# Substitutions in an antibody Fv against ribosomal protein bL19

The target was large ribosomal subunit protein bL19 from Borreliella burgdorferi: MDLIRKIEAQNKKNEAFVFNVGDTVRVVYKIIEGSNERLQSFEGIVISFQNKGIGKTFLIRKISSGIGVEKIFPVYSPIIEKVEVLRRGKVRRAKLYYMRNRIGKAAMKIKERLTIKKVKH

The starting Fv, with its heavy chain (HC) and light chain (LC) each numbered sequentially: VH: QVQLVQSGAEVKKPGSSVKVSCKASGGTANVGSTHWVRQAPGQGLEYLGYIISFNGTANYNEKFKGRVTITADKSTSTAYMELSSLRSEDTAVYYCARPNVYERNSGLAYWGQGTMVTVSS VL: DVVMTQSPLSLPVTLGQPASISCRSSQSLQYSDNSYYLYWFQQRPGQSPRRLIYKGSTRASGVPDRFSGSGSGTDFTLKISRVEAEDVGVYYCMQSLQKLYTFGQGTKLEIK

Co-folded model of the target and the binder:
Amino acid sequence: MDLIRKIEAQNKKNEAFVFNVGDTVRVVYKIIEGSNERLQSFEGIVISFQNKGIGKTFLIRKISSGIGVEKIFPVYSPIIEKVEVLRRGKVRRAKLYYMRNRIGKAAMKIKERLTIKKVKH
Amino acid sequence: QVQLVQSGAEVKKPGSSVKVSCKASGGTANVGSTHWVRQAPGQGLEYLGYIISFNGTANYNEKFKGRVTITADKSTSTAYMELSSLRSEDTAVYYCARPNVYERNSGLAYWGQGTMVTVSS
Amino acid sequence: DVVMTQSPLSLPVTLGQPASISCRSSQSLQYSDNSYYLYWFQQRPGQSPRRLIYKGSTRASGVPDRFSGSGSGTDFTLKISRVEAEDVGVYYCMQSLQKLYTFGQGTKLEIK
Repeated sequence: MDLIRKIEAQNKKNEAFVFNVGDTVRVVYKIIEGSNERLQSFEGIVISFQNKGIGKTFLIRKISSGIGVEKIFPVYSPIIEKVEVLRRGKVRRAKLYYMRNRIGKAAMKIKERLTIKKVKH
Repeated sequence: QVQLVQSGAEVKKPGSSVKVSCKASGGTANVGSTHWVRQAPGQGLEYLGYIISFNGTANYNEKFKGRVTITADKSTSTAYMELSSLRSEDTAVYYCARPNVYERNSGLAYWGQGTMVTVSS
Repeated sequence: DVVMTQSPLSLPVTLGQPASISCRSSQSLQYSDNSYYLYWFQQRPGQSPRRLIYKGSTRASGVPDRFSGSGSGTDFTLKISRVEAEDVGVYYCMQSLQKLYTFGQGTKLEIK
């Protein structure tokens, strides 16, 4: 069953990406544009994990130009090059869907331990 | 920075094949696409084709259809270009080149040192 | 195929003077309002090509600011504001509109 071992090896690589709901992360992932493969990033707060096993996904949310933007990644997707944790968050809930009610730069509040990026003054 | 190092010069007889290697090193050596370009003595640049490392997709200039094969070994960050049924007009310097994976529409940001292939009786 | 036509093919220039190289494509290379599928490369004698400009006008890292790219649609220009001895070589334009790239014929820049 070499196929199962190949899948398990890929899962083991992706499990090195250790992060939790409430963390601010930068996901670096592969995209294909014409004859090129390049890296793109999405930086945001981890809102939730869903499903289990190989089908496990996580949802990241950011505010871009006053608009909430969300993206879902399969945890074990081979398109993920790396996940960098930029800031650890303290959370009391397993899922942070209430963050969807927060948009615009003015709505981002440091009081919420869900987003812990310090603003330099 | 990605560095591209190609295999050494080759002298071949008409009708034979040549396989040129291109090893990438550096922080993103394992990601991207590899493009192949040749230059006959005193002539301009001629595009051969490419391969995308992630999915193995390769495409070739129609002029070389059936004679050129481009492959990649992701574990060694090495791409290969093989040209078969060699003719004297295939005498050229063969270059590999790669985009910068962080740049949109990067083109050919990094170039190997070139491999001289001489086809003579 | 997208045909790339350069002019002039030979460009003798006096040291310290400006130089201008034209590249015309058979199809529009428009990508965005200010970005194009157009590139410029320099090949010094005995060396590999080196990227100078990408996206029509964006200077590559480490390229001196005396090099500039301009143009739109099908007509593009590489300018060197003040030619130095190290600028001797052949200059190529290239398109990436299609998956398979094509180059112009090259412009040989020489110091006269």

Every structure and effect on binding described here was predicted by computer, and none was measured.

Step 1. The substitution was Y to Q at LC position 101, where the tyrosine hydrogen-bonded to target S35 and N36. The predicted effect was probably negative, and the parent stayed. Glutamine kept only the bond to target S35, while HC S33 and H35 also lost their bonds to target N36. That wider loosening may have mattered more than the tyrosine itself.

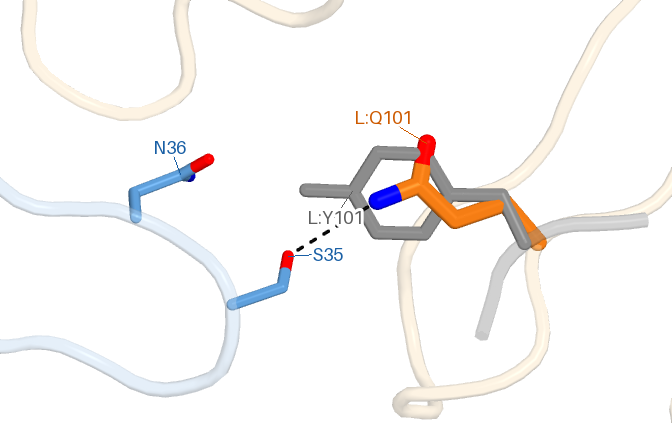
Y to Q at LC position 101, with the old side chain in gray, the new one in orange, and target S35 and N36 in blue. The close-ups each come from a single predicted structure, whose polar contacts are dashed; the text counts only contacts that most of the models share.

Step 2. HC position 33 went from S to A. The serine had hydrogen-bonded to target N36 and the backbone of target S35. Predicted affinity was higher, and this design became the parent. Alanine only grazed those residues, but HC P99 now packed against target N36. Perhaps the hydroxyl's bonds had not repaid the cost of shedding its water.

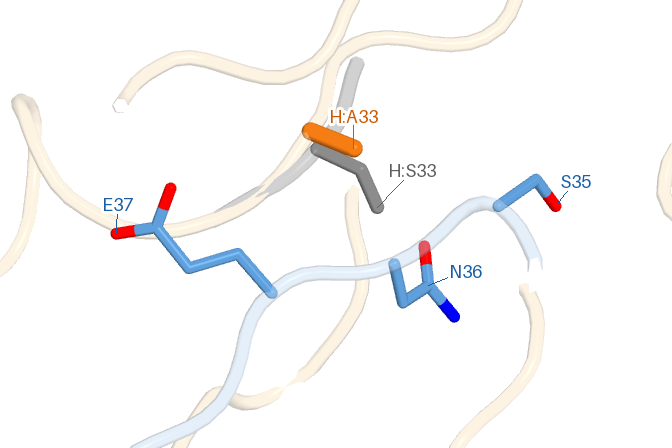
S to A at HC position 33, beside target S35, N36 and E37.

Step 3. Two HC substitutions came together: V to T at position 31 and R to G at position 104. The valine lay against target E37 and L39, and the arginine against the like-charged target R38. Predicted affinity was essentially unchanged, and neither was kept. Threonine preserved the valine's contacts, while glycine hardly reached the target. Relief from repulsion may have offset the lost packing.

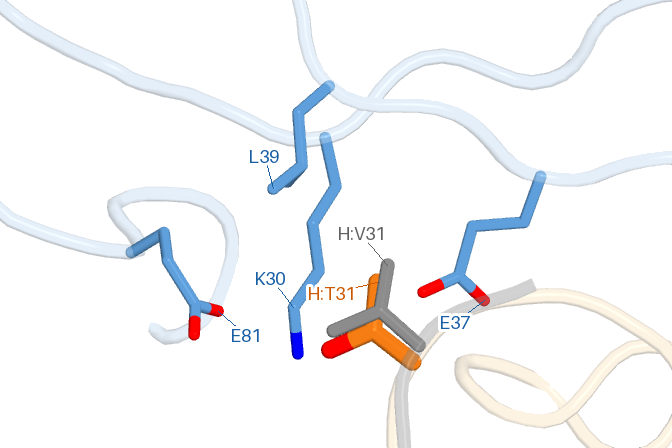
V to T at HC position 31, with target K30, E37, L39 and E81.

Step 4. T to Y at HC position 28 was paired with Q to V at LC position 30. The threonine just brushed target L39, and the glutamine had no lasting target contact. The pair was predicted to destabilize the complex and was dropped. Tyrosine packed against target L39 and E81 and hydrogen-bonded to K82, while valine stayed disengaged. HC R104 lost its packing with target R38, but the contacts offered no clear explanation.

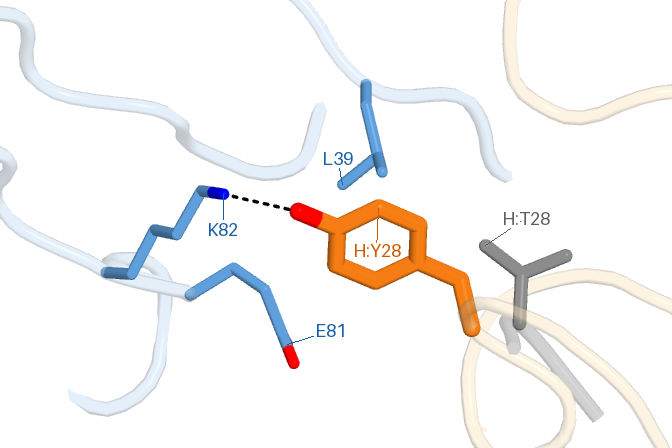
T to Y at HC position 28, near target L39, E81 and K82.

Step 5. H to Y at HC position 35 replaced a histidine that rested on target S35 and hydrogen-bonded to target N36. This was expected to hurt badly, so the parent stood. The variant could not be placed on the target with confidence. The larger ring plausibly did not fit beside the target's loop.

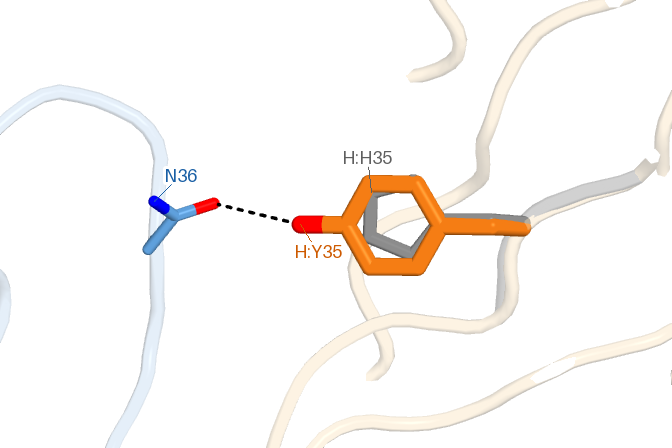
H to Y at HC position 35, near target N36, with the old binder overlaid on the new pose.

Step 6. LC position 99 changed from K to L. The lysine packed against target G34 and S35 and made a backbone hydrogen bond to the latter. The predicted effect was neutral, and the parent was retained. Leucine kept the backbone bond and the contact with target G34, suggesting that the positive charge contributed little.

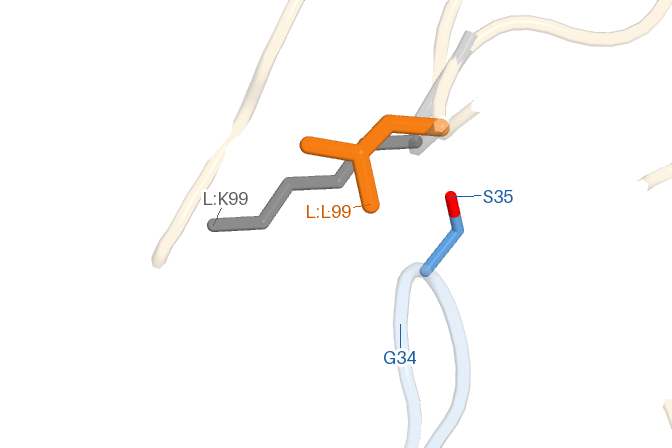
K to L at LC position 99, beside target G34 and S35.

Step 7. The substitution was V to W at HC position 101, where valine met target L39 through both packing and a backbone-to-backbone hydrogen bond. Predicted affinity was lower, and valine stayed. Tryptophan kept both interactions and also reached target K30 and R38, but HC V31 lost its hold on target E37 and L39. The bulky ring probably crowded out its neighbor.

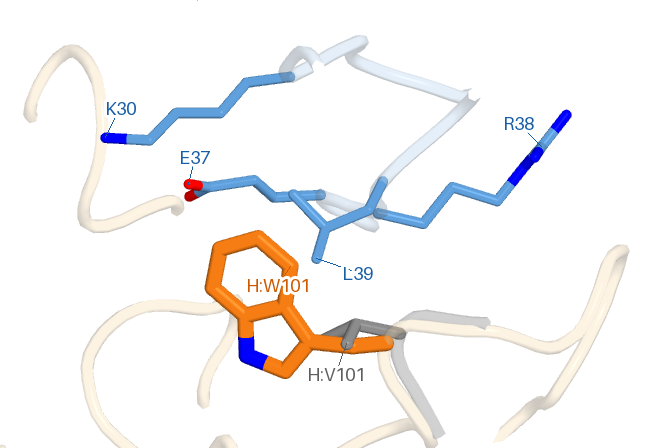
V to W at HC position 101, with target K30, E37, R38 and L39.

Step 8. P to G at HC position 99 replaced the proline that packed against target N36. This was predicted to stabilize the complex, and it was carried forward. Glycine made only glancing contact there, and nothing new formed elsewhere, so contacts did not explain the gain. A freer backbone may have let CDR-H3 settle with less strain.

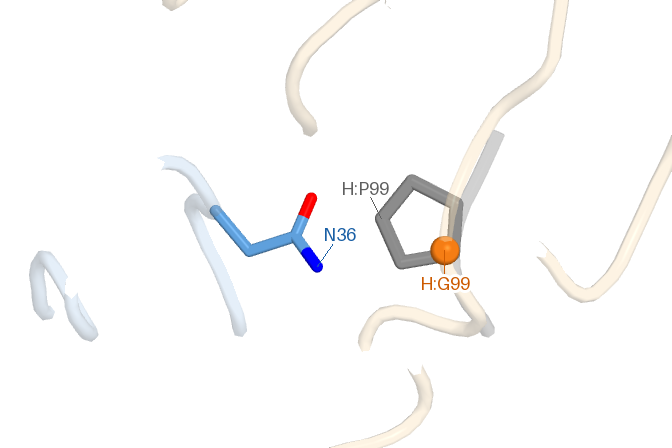
P to G at HC position 99, next to target N36.

Step 9. F to L at HC position 54 came with K to A at LC position 99. The phenylalanine lay against target K30, P78 and I79, with a backbone hydrogen bond to E37, and the lysine touched target G34 and S35. Predicted affinity was slightly higher, and both substitutions entered the parent. Leucine kept the phenylalanine's contacts and added target I32, while alanine retained just the backbone bond to target S35. Leucine may have fitted the largely nonpolar patch better, though neither change was tested alone.

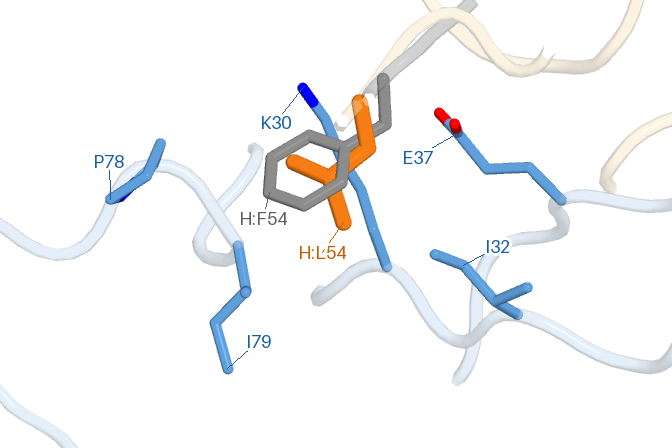
F to L at HC position 54, among target K30, I32, E37, P78 and I79.

Step 10. This step combined A to P at HC position 33 with A to D at LC position 99. The HC alanine lightly touched target S35, N36 and E37, and the LC alanine made its backbone bond to target S35. The predicted effect was strongly negative, and both alanines remained. No reliable binding geometry emerged. Proline could have distorted CDR-H1, or aspartate could have buried an unpaired charge.

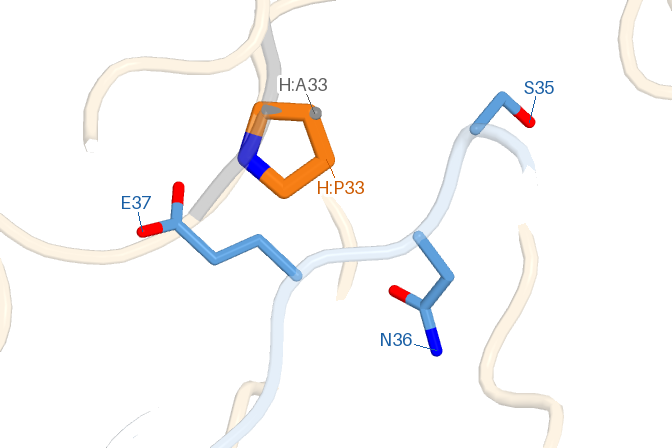
A to P at HC position 33, with target S35, N36 and E37.

Step 11. LC position 101, still hydrogen-bonded to target S35 and N36, went from Y to N. Predicted affinity held roughly level, and the parent was unchanged. Asparagine scarcely reached target S35, and LC A99 lost its bond to that residue. A new salt bridge from HC R104 to target E33 may have compensated, or the tyrosine's bonds may have been dispensable in this parent.

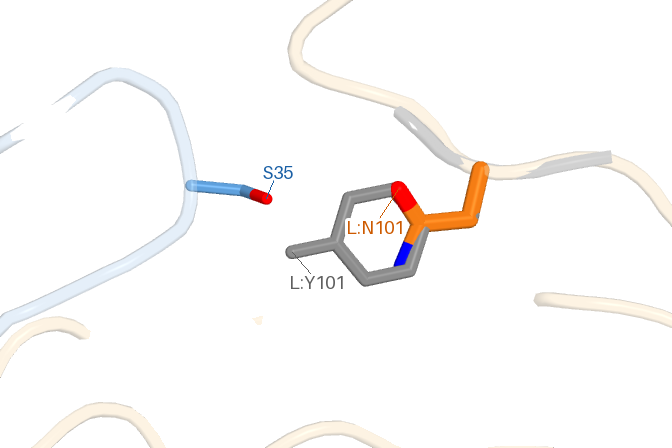
Y to N at LC position 101, near target S35, with the old binder superimposed on the new pose.

Step 12. V to Y at HC position 101 replaced a valine that now packed against target R38 as well as L39. The change was expected to hurt and was not kept. Tyrosine preserved the backbone pairing with target L39 and added a hydrogen bond to E37, but HC V31 came away from target K30, E37 and L39. As with tryptophan, a large ring seemed to gain contacts at its neighbor's expense.

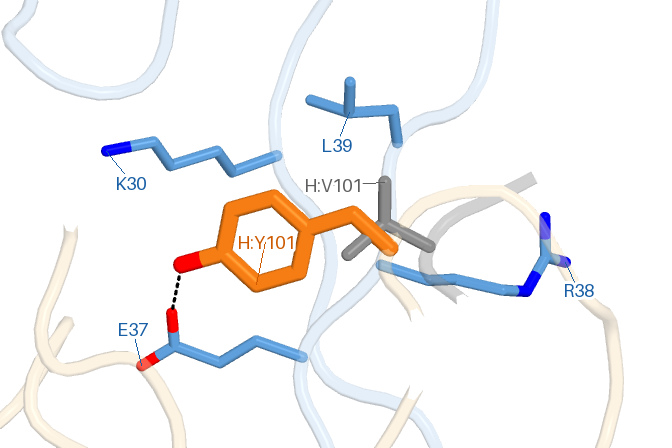
V to Y at HC position 101, with target K30, E37, R38 and L39.

Step 13. The HC took L to H at position 54 and Y to L at position 102. The original leucine covered target K30, I32, P78 and I79, and the tyrosine leaned on target L39. Together the changes were predicted to destabilize the complex, so the parent stayed. Histidine left that patch and bonded to target E37, while the new leucine barely met target L39. Lost nonpolar packing at either site could have been responsible.

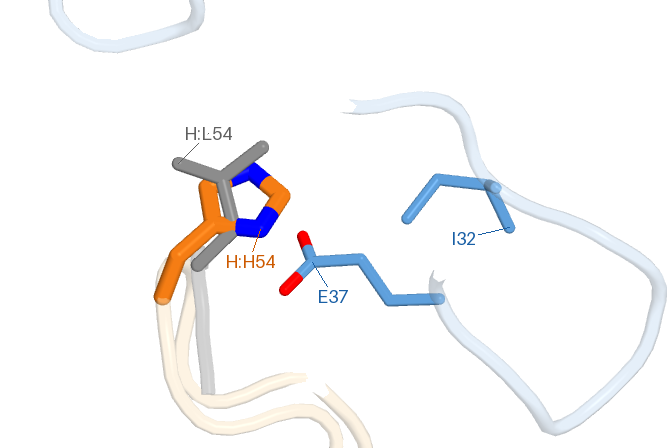
L to H at HC position 54, near target I32 and E37, with the old binder overlaid on the new pose.

Step 14. T to Y at HC position 28 was joined by H to N at HC position 35. The threonine skimmed target L39, while the histidine packed against target S35 and hydrogen-bonded to its backbone. Predicted affinity was lower, and the pair was discarded. Tyrosine again reached target L39, E81 and K82, but asparagine made no stable target contact, and HC Y102 lost its packing with target L39. Either substitution may have carried the cost.

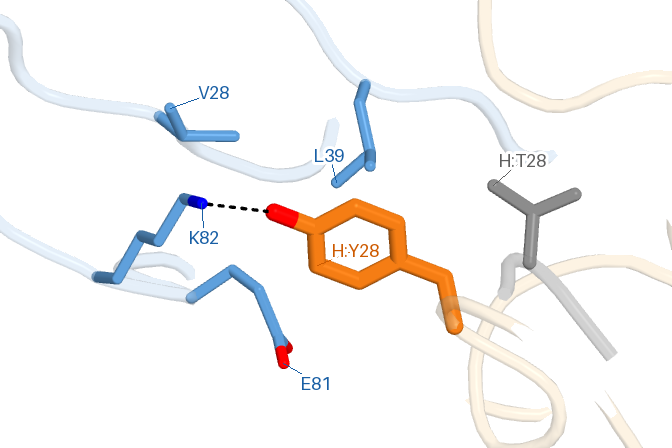
T to Y at HC position 28, with target V28, L39, E81 and K82.

The best design was the one from step 9. It carried S to A at HC position 33, F to L at HC position 54, P to G at HC position 99 and K to A at LC position 99. Its predicted affinity was far higher than that of the starting Fv, with moderate confidence in the modelled interface.

Its sequence was: VH: QVQLVQSGAEVKKPGSSVKVSCKASGGTANVGATHWVRQAPGQGLEYLGYIISLNGTANYNEKFKGRVTITADKSTSTAYMELSSLRSEDTAVYYCARGNVYERNSGLAYWGQGTMVTVSS VL: DVVMTQSPLSLPVTLGQPASISCRSSQSLQYSDNSYYLYWFQQRPGQSPRRLIYKGSTRASGVPDRFSGSGSGTDFTLKISRVEAEDVGVYYCMQSLQALYTFGQGTKLEIK

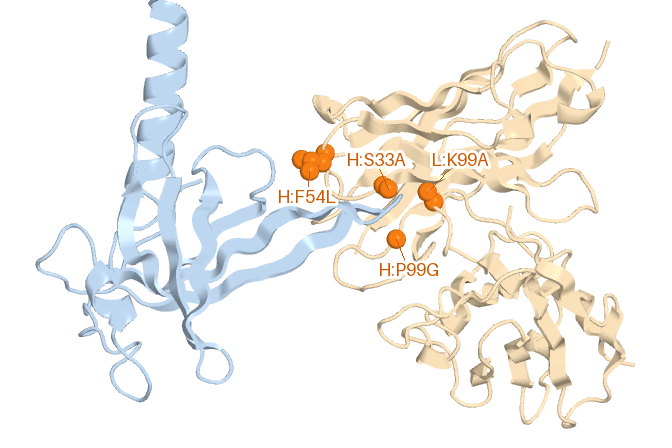
The whole final complex, with the target in pale blue, the binder in pale orange and the side chains that differ from the start as orange spheres.

Against this target, the predictions favored an interface built on backbone hydrogen bonds and compact nonpolar packing. HC G32, S53 and L54 bonded to target E37, and HC V101 paired with the backbone of target L39. Around that leucine, the favored arrangement was a small branched residue at HC 31, valine at HC 101 and tyrosine at HC 102. A hydrophobic side chain at HC 54, alongside HC I52, covered the patch around target I32, P78 and I79.

Near target S35 and N36, the predictions favored small residues, alanine at HC 33 and glycine at HC 99, with histidine retained at HC 35. LC 99 accepted lysine, leucine or alanine, all of which kept its backbone bond. They argued against large aromatics at HC 101 and tyrosine at HC 35. Less certainly, because these appeared only in pairs, they also disfavored tyrosine at HC 28, proline at HC 33, asparagine at HC 35, histidine at HC 54, leucine at HC 102 and aspartate at LC 99. Making room for the target did more for predicted affinity than reaching for extra contacts.